Target, serine acetyltransferase from Actinomycetes (possibly one domain of it): MKRLVAKAIDALWMQGVVGADMPGRVACGAPLRLPHGGRNVVLHPNVTIGASVTIYHGVTLGVYGPDPSHVPTVDDGAYLGTGAAVIGRVHVGKGAKVGANATVTKDLPAGHTAVSAPIQLRVPKGTATAS
Starting binder, a 93-residue three-helix minibinder: SEEEEAIAKLFKAMLAAADLYPYYESADDDDDVVKSVDYYQSRFINVALMFYYRVMVADDLSDEEFMEFLRELYELMKEILELFRELERRLNQ

Here is the predicted structure of the unmutated complex.
């Protein structure tokens, strides 16, 4: 009975309603903060997440390569912005911040901020005049 | 049984909240009600992850502890459901 209830909550609410892939065996500290209710958050089951971590919607914490241990560790107070990706054996230090849509594949020291590259603006094809 | 009643209450609340989830999904990020939903949803997810771990990995959950998890999950889902109903009311004004 207990196992059936645990699986049902995961299938119905977590995956079905929230649209998140957060396996229940993920080690995480409390409280995990999930703006937008964890929508589209994907966590590899082997990741480790500290206390007071904020994870925006669309965040992926993923494995790199065939070894299932090559996964992120996220320390206390880290902030993962919308759509951020942390891939592989990467340590996100205490209080570090990953900006929106940034992809982090190397360690991020405590208190540091990783940001995505700036946008590139291109002139529309066939523009008749430009100022 | 008391166990079966607790399970039924939780899933009934979850299904009711599921019907209203689009109101939360489409609501303004800056809305104070939305921020309250984020808080209770985060707590629900944190409790659900620990519950899953205790049942599926550690396999060390007593019947009494199981009832405590069911009650806590239900109370959190009740809060979420009330907030979803408030969002529904605001959109229908």
């Amino acid at each position: 009975m207990k196992r059936l209830v645990a699986k049902a909550i995961d299938a119905l609410w977590m995956q079905g309603v929230v649209g998140a892939d957060m396996p229940g065996r993920v080690a995480c500290g409390a409280p995990l903060r999930l703006p937008h209710g964890g929508r589209n958050v994907v966590l590899h089951p082997n990741v480790t997440i500290g206390a007071s971590v904020t994870i925006y919607h669309g965040v992926t914490l993923g494995v790199y390569g065939p070894d299932p241990s090559h996964v992120p560790t996220v320390d206390d107070g880290a902030y993962l912005g919308t759509g951020a990706a942390v891939i592989g054996r990467v340590h996100v230090g205490k209080g570090a911040k990953v900006g929106a849509n940034a992809t982090v594949t190397k360690d991020l020291p405590a208190g540091h901020t990783a940001v995505s590259a700036p946008i590139q603006l291109r002139v529309p094809k066939g523009t008749a005049t430009a100022s | 049984s008391e166990e079966e009643e607790a399970i039924a209450k939780l899933f009934k609340a979850m299904l009711a909240a599921a019907d209203l989830y689009p109101y939360y999904e489409s609501a303004d990020d800056d809305d104070d009600v939305v921020k309250s939903v984020d808080y209770y949803q985060s707590r629900f997810i944190n409790v659900a992850l620990m519950f899953y771990y205790r049942v599926m990995v550690a396999d060390d959950l007593s019947d009494e502890e199981f009832m405590e998890f069911l009650r806590e999950l239900y109370e959190l889902m009740k809060e979420i459901l009330e907030l979803f109903r408030e969002l529904e009311r605001r959109l229908n004004q």

The enzyme makes O-acetylserine, the precursor of cysteine. The site is mostly the target's helical stretch from Lys2 to Val18, plus the segment around Met22 to Cys28 and loops carrying Pro31, Leu32, Leu34 and His36 to Arg39. It offers a greasy strip (Val5, Ile9, Trp13) with charges at its edges (Lys2, Arg3, Asp10, Arg39). Binder helices 1 and 2 did most of the work, with helix 3 adding a few contacts. The structures and the binding changes below all come from a computational model scoring predicted interfaces, not from measurements. The starting binder was the first reference.

The first variant paired phenylalanine 11 to leucine with alanine 48 to leucine. On helix 1, Phe11 packed against the target's Val5, Ala8, Ile9 and Leu12; on helix 2, Ala48 only grazed Ile9. The binder with both substitutions should bind the target about as avidly as the reference, by the model's prediction, so the reference stayed put. Leu11 kept only light contact with Ile9 and Leu12, while Leu48 packed on Ile9 and Met14. Probably one greasy contact made up for the other.

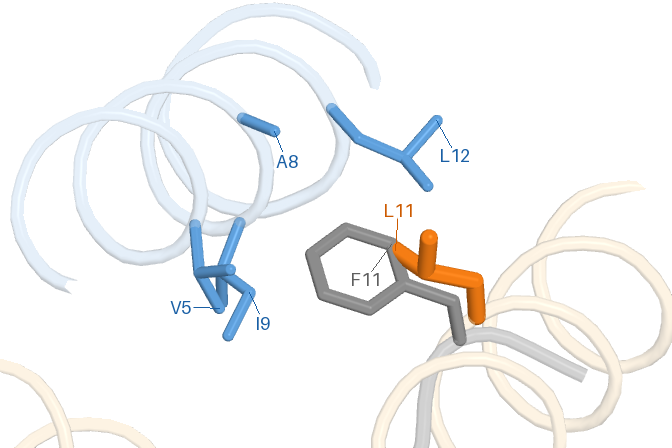
Close-up of phenylalanine 11 to leucine, with the old side chain in gray, the new one in orange and the target's Val5, Ala8, Ile9 and Leu12 in blue. Dashes in these pictures mark polar contacts in a single prediction; a bond that most other predictions lack is treated as absent in the text.

Next came alanine 6 to methionine and glutamate 25 to isoleucine, both on helix 1. Ala6 had no steady contact with the target; Glu25 formed a salt bridge with its Arg39. Due to these substitutions, the interaction was predicted to be essentially undisturbed, and the reference was kept. Met6 still touched nothing, and Ile25 packed on Arg39 without the charge pairing. That salt bridge was probably worth little here.

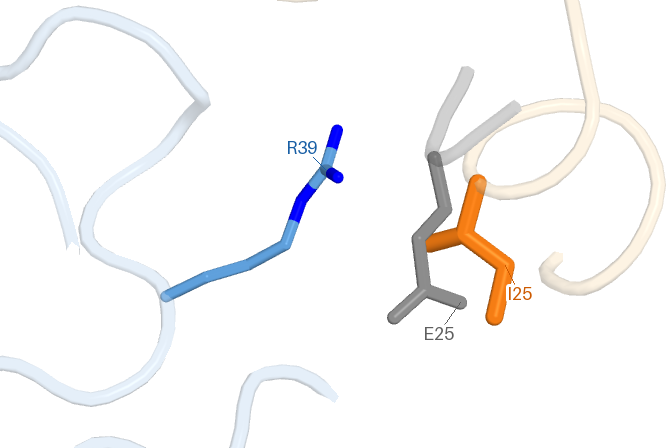
Close-up of glutamate 25 to isoleucine beside the target's Arg39.

Another variant combined tyrosine 24 to arginine with phenylalanine 51 to tyrosine. Tyr24, on helix 1, hydrogen-bonded to the backbone of the target's Gly37; Phe51, on helix 2, packed on Val5, Ala6 and Ile9. Benchmarked against the reference, this variant was predicted to rank about equally for binding, so nothing was carried forward. Arg24 hydrogen-bonded to His36 instead, and Tyr51 kept the old packing while adding a hydrogen bond to the backbone of Lys2. The retained aromatic ring likely explains why position 51 tolerated the swap.

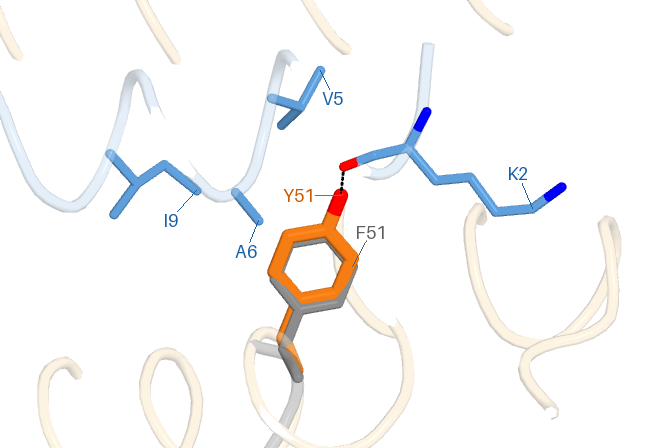
Close-up of phenylalanine 51 to tyrosine, with the target's Lys2, Val5, Ala6 and Ile9.

Four substitutions then came together: tyrosine 21 to phenylalanine, phenylalanine 44 to tryptophan, asparagine 46 to isoleucine and valine 57 to glutamine. Tyr21 packed on the target's Trp13 and Val17, Phe44 on Ile9 and Trp13, and Val57 on Arg25. Asn46 packed on Pro31 and Leu32 and hydrogen-bonded to the backbone of Leu32. The binder bearing all four was predicted to underperform the reference by a wide margin, and was dropped. The model could not settle on a placement, so there are no new contacts to read. One plausible factor is that isoleucine's side chain cannot replace asparagine's hydrogen bond.

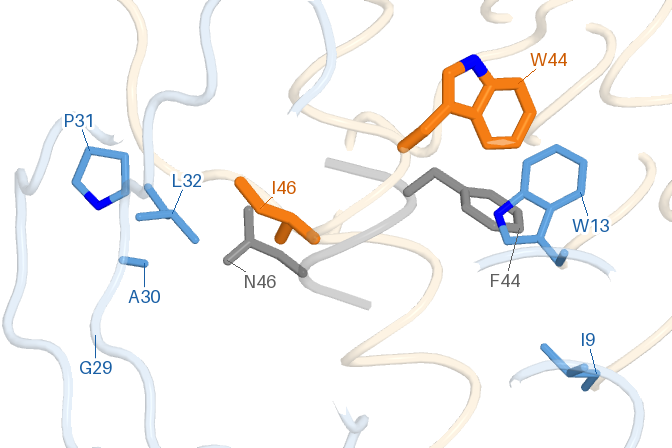
Close-up of asparagine 46 to isoleucine and phenylalanine 44 to tryptophan, with the target's Ile9, Trp13, Gly29, Ala30, Pro31 and Leu32.

Leucine 10 to glutamate was tried with phenylalanine 44 to isoleucine. Leu10 lightly touched the target's Ile9, and Phe44 packed on Ile9 and Trp13. The binder with this pair should bind the target far less avidly than the reference, according to the prediction, and the reference did not change. Again no reliable placement emerged. A negative charge beside Ile9 is a likely contributor, though the two substitutions were not separated.

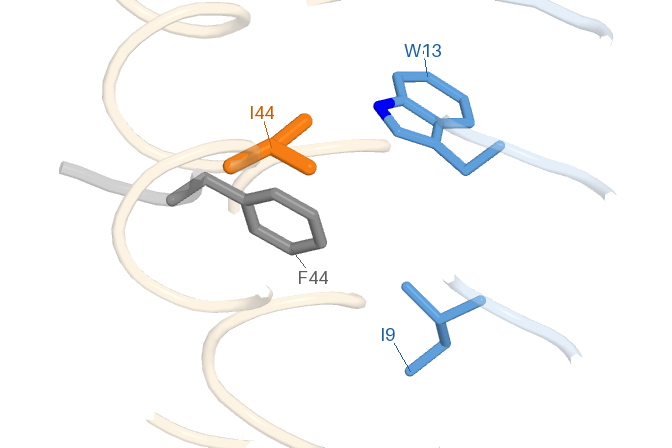
Close-up of phenylalanine 44 to isoleucine, with the target's Ile9 and Trp13.

The following variant carried phenylalanine 11 to tyrosine and phenylalanine 66 to arginine. Phe11 had its packing on Val5, Ala8, Ile9 and Leu12; Phe66, on helix 3, packed on the target's Lys2 and Val5. Due to these substitutions, the interaction was predicted to be severely undermined, and the reference remained as before. The new contacts could not be modelled with confidence. Arginine at 66 would bring a positive charge near Lys2, which may have hurt.

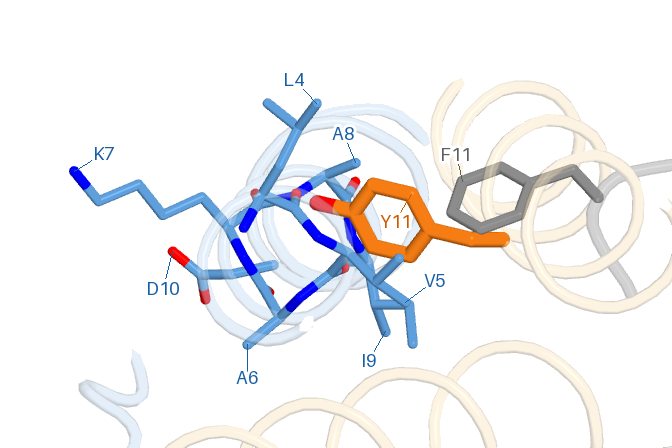
Close-up of phenylalanine 11 to tyrosine, the variant laid onto the earlier design's pose, with the target's Leu4 to Asp10.

Two helix 2 positions changed next: serine 42 to threonine and tyrosine 52 to lysine. Ser42 hydrogen-bonded to the backbone of the target's Leu34, and Tyr52 packed on Ala6, Asp10 and Gly24. Benchmarked against the reference, this variant was predicted to rank higher for binding, and it became the new reference. Thr42 kept the hydrogen bond and added packing on Leu34. Lys52 formed a salt bridge with Asp10 and a hydrogen bond to the backbone of Met22. Opposite charges at 52 and Asp10 are a likely part of the gain, but the pair was tested only together.

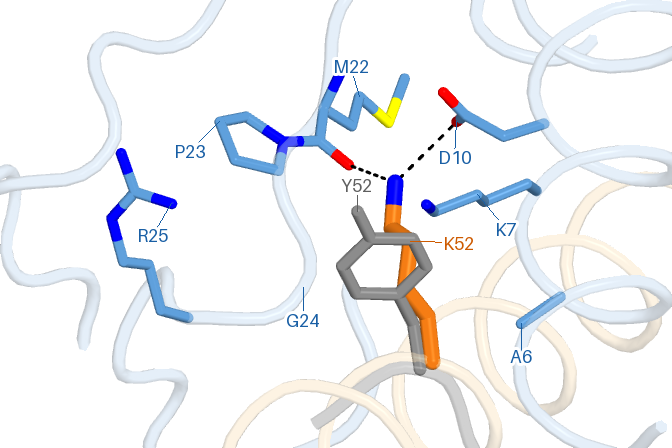
Close-up of tyrosine 52 to lysine, with the target's Ala6, Lys7, Asp10, Met22, Pro23, Gly24 and Arg25.

On that background, glutamine 41 went to alanine and leucine 73 to lysine. Gln41, on helix 2, packed on the target's Trp13 and Gly37 and hydrogen-bonded to Trp13 and to the backbone of Gly37. Leu73, on helix 3, just grazed Ile9. The binder bearing both was predicted to underperform the reference, which therefore stood. Lys73 gained a salt bridge with Asp10, but Ala41 touched nothing and the whole pose shifted. Alanine is probably too small to replace glutamine's contacts.

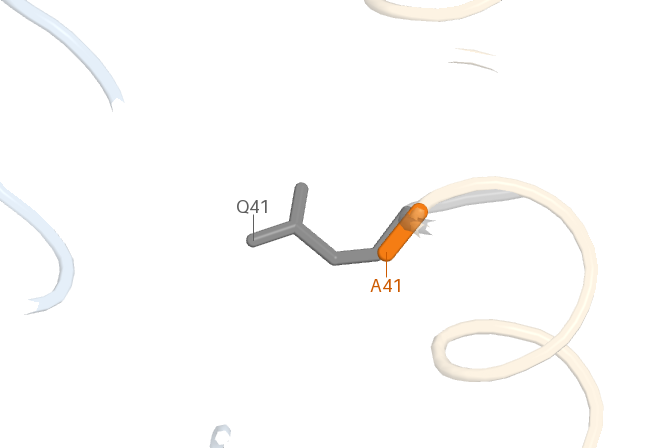
Close-up of glutamine 41 to alanine, the old binder laid onto the new pose, with no target residue close enough to be drawn.

Alanine 6 to methionine returned, now with leucine 15 to tyrosine, also on helix 1. Neither old residue had a steady contact with the target. The binder with these two substitutions should bind the target far more avidly than the reference, by prediction, and it took over as the reference. Met6 still made no contact, and Tyr15 only brushed Leu12. Nearby, Asn46 regained Leu32 and Leu49 packed on Met14. These small changes do not explain so large a gain.

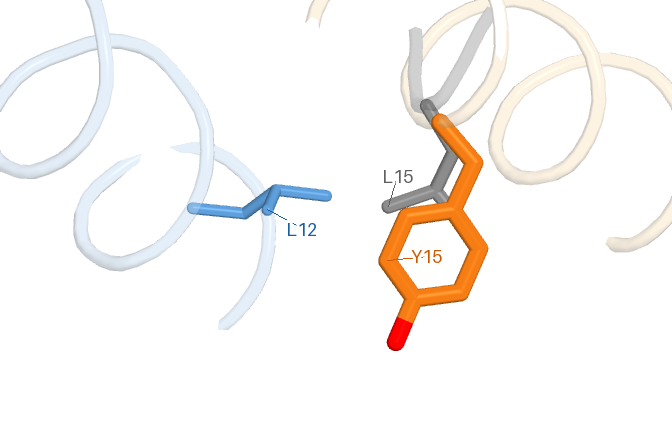
Close-up of leucine 15 to tyrosine, with the target's Leu12.

The next set was leucine 10 to threonine, threonine 42 to isoleucine, isoleucine 45 to valine and leucine 73 to arginine. Leu10 and Leu73 both grazed the target's Ile9. Thr42 hydrogen-bonded to the backbone of Leu34 and packed on it, and Ile45 packed on Met14 and Leu34. Due to these substitutions, the interaction was predicted to be badly undermined, so none was carried forward. No trustworthy pose came out. Isoleucine's side chain cannot make threonine's hydrogen bond, which may be part of the loss.

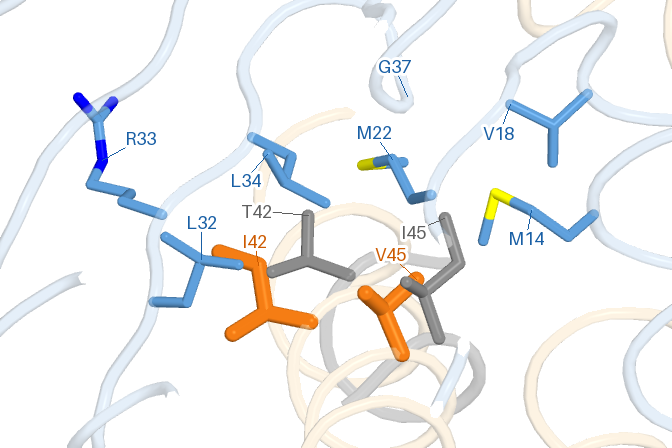
Close-up of isoleucine 45 to valine and threonine 42 to isoleucine, with the target's Met14, Val18, Met22, Leu32, Arg33, Leu34 and Gly37.

Glutamate 25 to isoleucine, aspartate 29 to serine, isoleucine 45 to valine and tyrosine 53 to phenylalanine followed. Glu25 now only grazed the target's Arg39. Asp29, in the loop after helix 1, packed on His36; Ile45 packed on Met14 and Leu34; Tyr53 packed on Gly24, Arg25 and Cys28. Benchmarked against the reference, this variant was predicted to rank far lower for binding and was set aside. Val45 and Ile25 held their contacts, but Ser29 lost His36 and Phe53 kept only Gly24. Those losses may have contributed, though they look modest for such a drop.

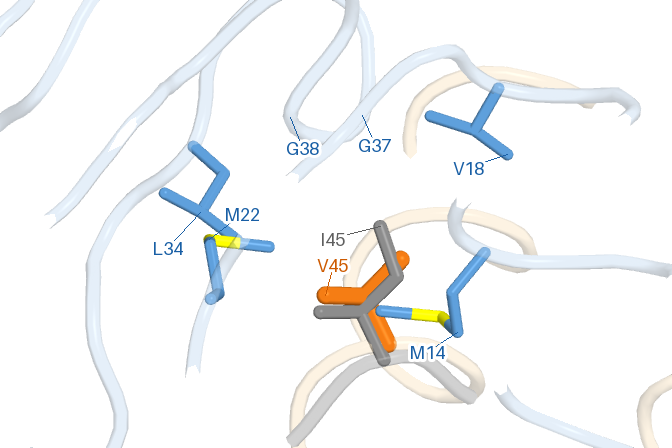
Close-up of isoleucine 45 to valine, with the target's Met14, Val18, Met22, Leu34, Gly37 and Gly38.

Another four-part variant had alanine 17 to glycine, tyrosine 24 to leucine, glutamine 41 to lysine and isoleucine 45 to phenylalanine. Ala17 packed on the target's Trp13, Tyr24 grazed His36, Gly37 and Arg39, Gln41 held Trp13 and Gly37, and Ile45 packed on Met14 and Leu34. The binder bearing these substitutions was predicted to underperform the reference heavily, leaving the reference in place. Phe45 actually gained Ala20 and Met22, but Gly17 barely met Trp13, Leu24 touched nothing and Lys41 kept only Gly37. The weakened hold on Trp13 is a plausible factor.

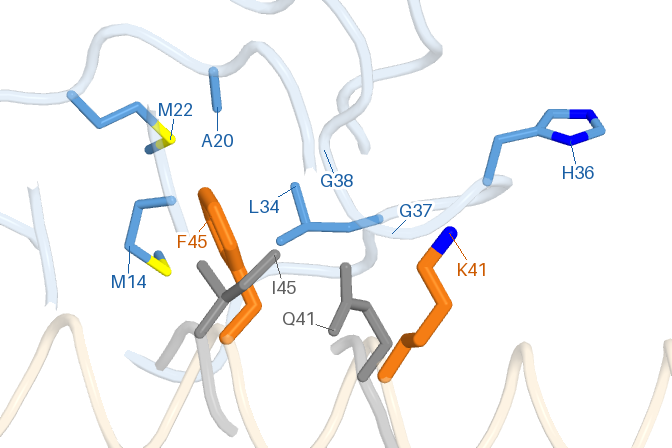
Close-up of isoleucine 45 to phenylalanine and glutamine 41 to lysine, with the target's Met14, Ala20, Met22, Leu34, His36, Gly37 and Gly38.

Alanine 17 to leucine was then paired with lysine 52 to isoleucine. Ala17 packed on the target's Trp13; Lys52 had its salt bridge with Asp10 and its hydrogen bond to the backbone of Met22. The binder with this pair should bind the target far less avidly than the reference, the model predicted, and the reference held. Leu17 still packed on Trp13, while Ile52 packed on Ala6 and Asp10. Isoleucine has no charge to pair with Asp10, a likely part of the loss.

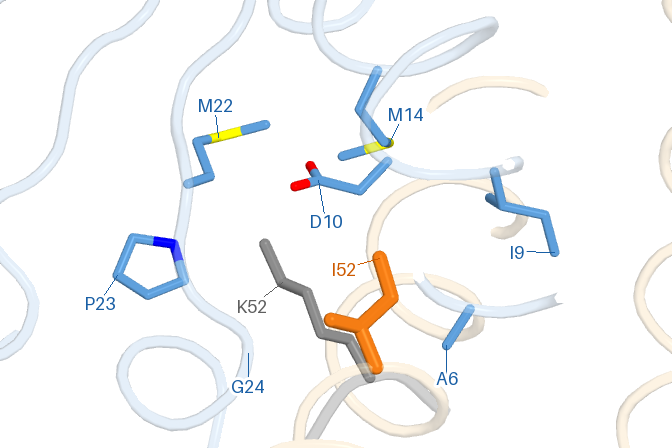
Close-up of lysine 52 to isoleucine, with the target's Ala6, Ile9, Asp10, Met14, Met22, Pro23 and Gly24.

Four helix 2 residues changed together: threonine 42 to serine, asparagine 46 to methionine, leucine 49 to valine and tyrosine 53 to threonine. Thr42 held Leu34, Asn46 held Pro31 and Leu32, Leu49 packed on the target's Met14, Met22 and Gly24, and Tyr53 on Gly24, Arg25 and Cys28. Due to these substitutions, the interaction was predicted to be strongly undermined, and the reference was retained. Ser42 kept only its hydrogen bond, Met46 only Leu32, and Val49 and Thr53 merely grazed their neighbors. Smaller side chains at 49 and 53 probably left contacts unfilled.

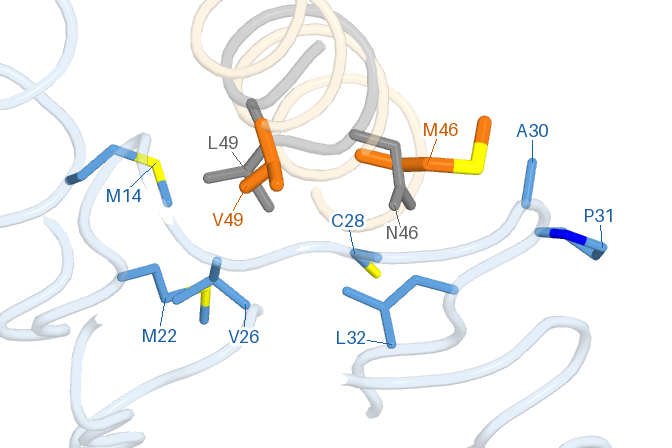
Close-up of leucine 49 to valine and asparagine 46 to methionine, with the target's Met14, Met22, Val26, Cys28, Ala30, Pro31 and Leu32.

Tyrosine 21 to isoleucine came with phenylalanine 51 to valine. Tyr21 packed on the target's Val17, and Phe51 on Val5, Ala6 and Ile9. Benchmarked against the reference, this variant was predicted to rank far lower for binding, so both residues reverted. Ile21 kept Val17, but Val51 had no steady contact. Valine is probably too small to fill phenylalanine's place.

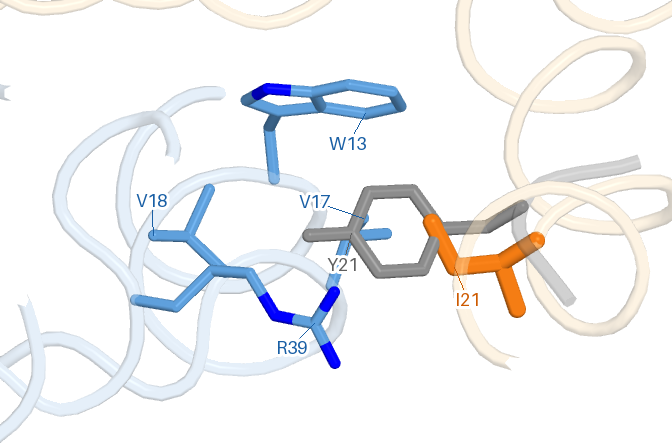
Close-up of tyrosine 21 to isoleucine, with the target's Trp13, Val17, Val18 and Arg39.

Glutamine 41 to methionine and threonine 42 to leucine were tested side by side. Gln41 packed on the target's Trp13 and Gly37 and hydrogen-bonded to Trp13; Thr42 packed on Leu34 and hydrogen-bonded to its backbone. The binder bearing both was predicted to underperform the reference by a large margin, and the reference stayed. Met41 kept its packing and Leu42 added Leu32, but both hydrogen bonds vanished. Losing that polarity is the likeliest visible cause.

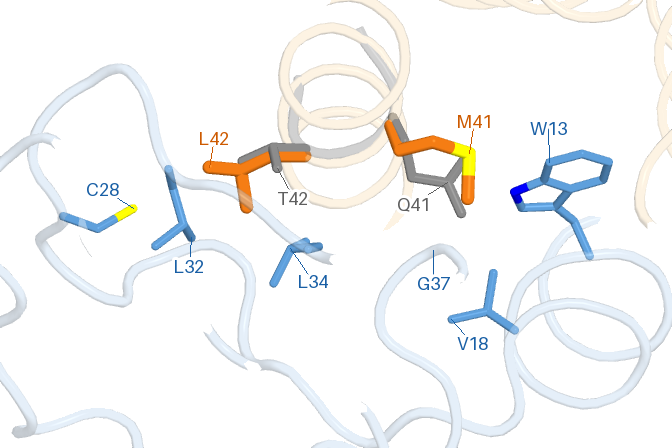
Close-up of glutamine 41 to methionine and threonine 42 to leucine, the old binder laid onto the new pose, with the target's Trp13, Val18, Cys28, Leu32, Leu34 and Gly37.

Tyrosine 24 to threonine joined aspartate 29 to serine. Tyr24 grazed the target's His36, Gly37 and Arg39, and Asp29 packed on His36. The binder with these substitutions should bind the target less avidly than the reference, by prediction, and was not adopted. Neither Thr24 nor Ser29 kept a steady contact, probably because both side chains are smaller.

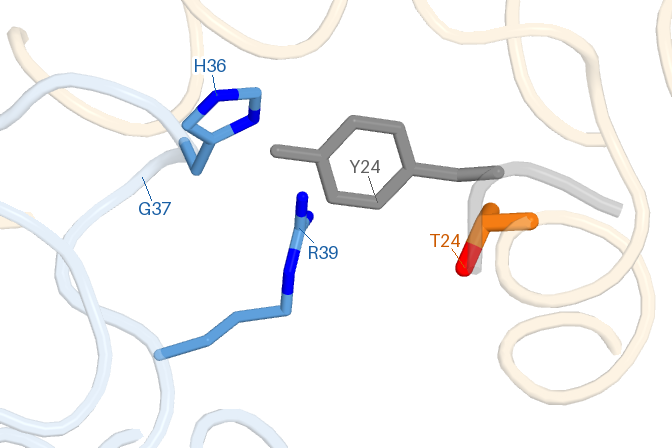
Close-up of tyrosine 24 to threonine, with the target's His36, Gly37 and Arg39.

A further variant combined alanine 17 to phenylalanine, tyrosine 21 to arginine, phenylalanine 44 to serine and phenylalanine 51 to aspartate. Ala17 packed on the target's Trp13, Tyr21 on Val17, Phe44 on Ile9 and Trp13, and Phe51 on Val5, Ala6 and Ile9. Due to these substitutions, the interaction was predicted to be profoundly undermined, and the reference was unchanged. The pose shifted. Phe17 and Arg21 gained contacts around Val17, but Ser44 lost Ile9 and Asp51 touched nothing. Polar groups replacing two greasy rings likely hurt.

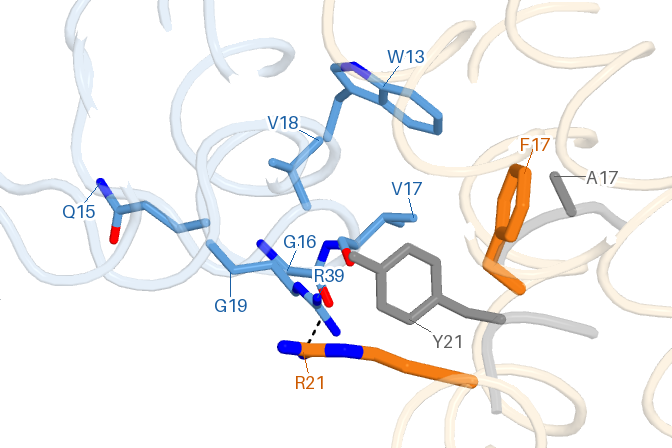
Close-up of tyrosine 21 to arginine and alanine 17 to phenylalanine, with the target's Trp13, Gln15, Gly16, Val17, Val18, Gly19 and Arg39.

Alanine 16 to glycine, valine 37 to alanine, valine 57 to glutamate and glutamate 88 to arginine were introduced together. None of the four old residues had a steady contact with the target. Benchmarked against the reference, this variant was predicted to rank higher for binding, and it replaced the reference. The new residues touched nothing either. Phe11 regained Val5 and Glu25 packed on Arg39, but the contacts do not really account for the gain.

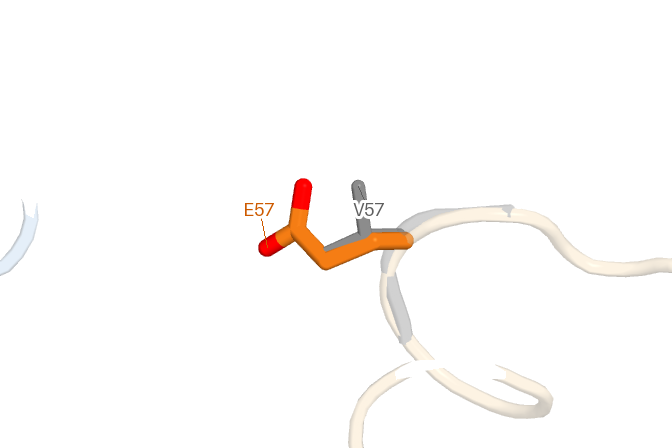
Close-up of valine 57 to glutamate, with no target residue close enough to be drawn.

That last variant is the overall best, predicted to bind far better than the starting binder. It carries methionine 6, tyrosine 15, glycine 16, alanine 37, threonine 42, lysine 52, glutamate 57 and arginine 88.

Final binder: SEEEEMIAKLFKAMYGAADLYPYYESADDDDDVVKSADYYQTRFINVALMFKYRVMEADDLSDEEFMEFLRELYELMKEILELFRELRRRLNQ

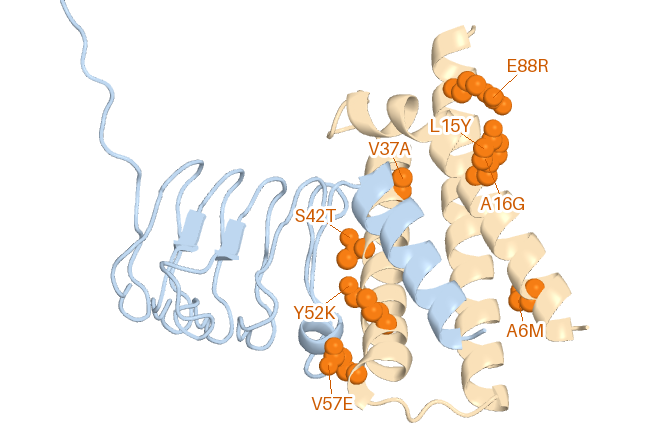
The whole final complex, with the target in pale blue, the binder in pale orange and the side chains that differ from the start as orange spheres.

For this target, the predictions favor a greasy core facing Val5, Ile9 and Trp13. Position 51 wants a large aromatic: tyrosine was tolerated, whereas variants with valine or aspartate fell far behind. Phenylalanine 44 is best kept, since tryptophan, isoleucine and serine all appeared in heavily losing combinations. Position 11 accepted leucine alongside leucine 48. At 66, phenylalanine is the safer choice, and arginine near Lys2 looks risky.

Around that core, polarity needs to be placed precisely. Lysine 52 suits Asp10, threonine 42 suits Leu34 and its backbone, and asparagine 46 suits the backbone of Leu32. Glutamine 41 is favored beside Trp13 and Gly37, although its hydrogen bond to Trp13 disappeared in one variant that held level. Keep alanine 17, tyrosine 21, isoleucine 45, leucine 49 and tyrosine 53 too, with the caution that their replacements were never tested alone. The rim near His36 and Arg39 is more forgiving: position 24 took arginine and 25 took isoleucine without predicted loss in some combinations. Finally, residues that barely touch the target can still matter, as the sets containing tyrosine 15 and glutamate 57 showed, for reasons the contacts leave open.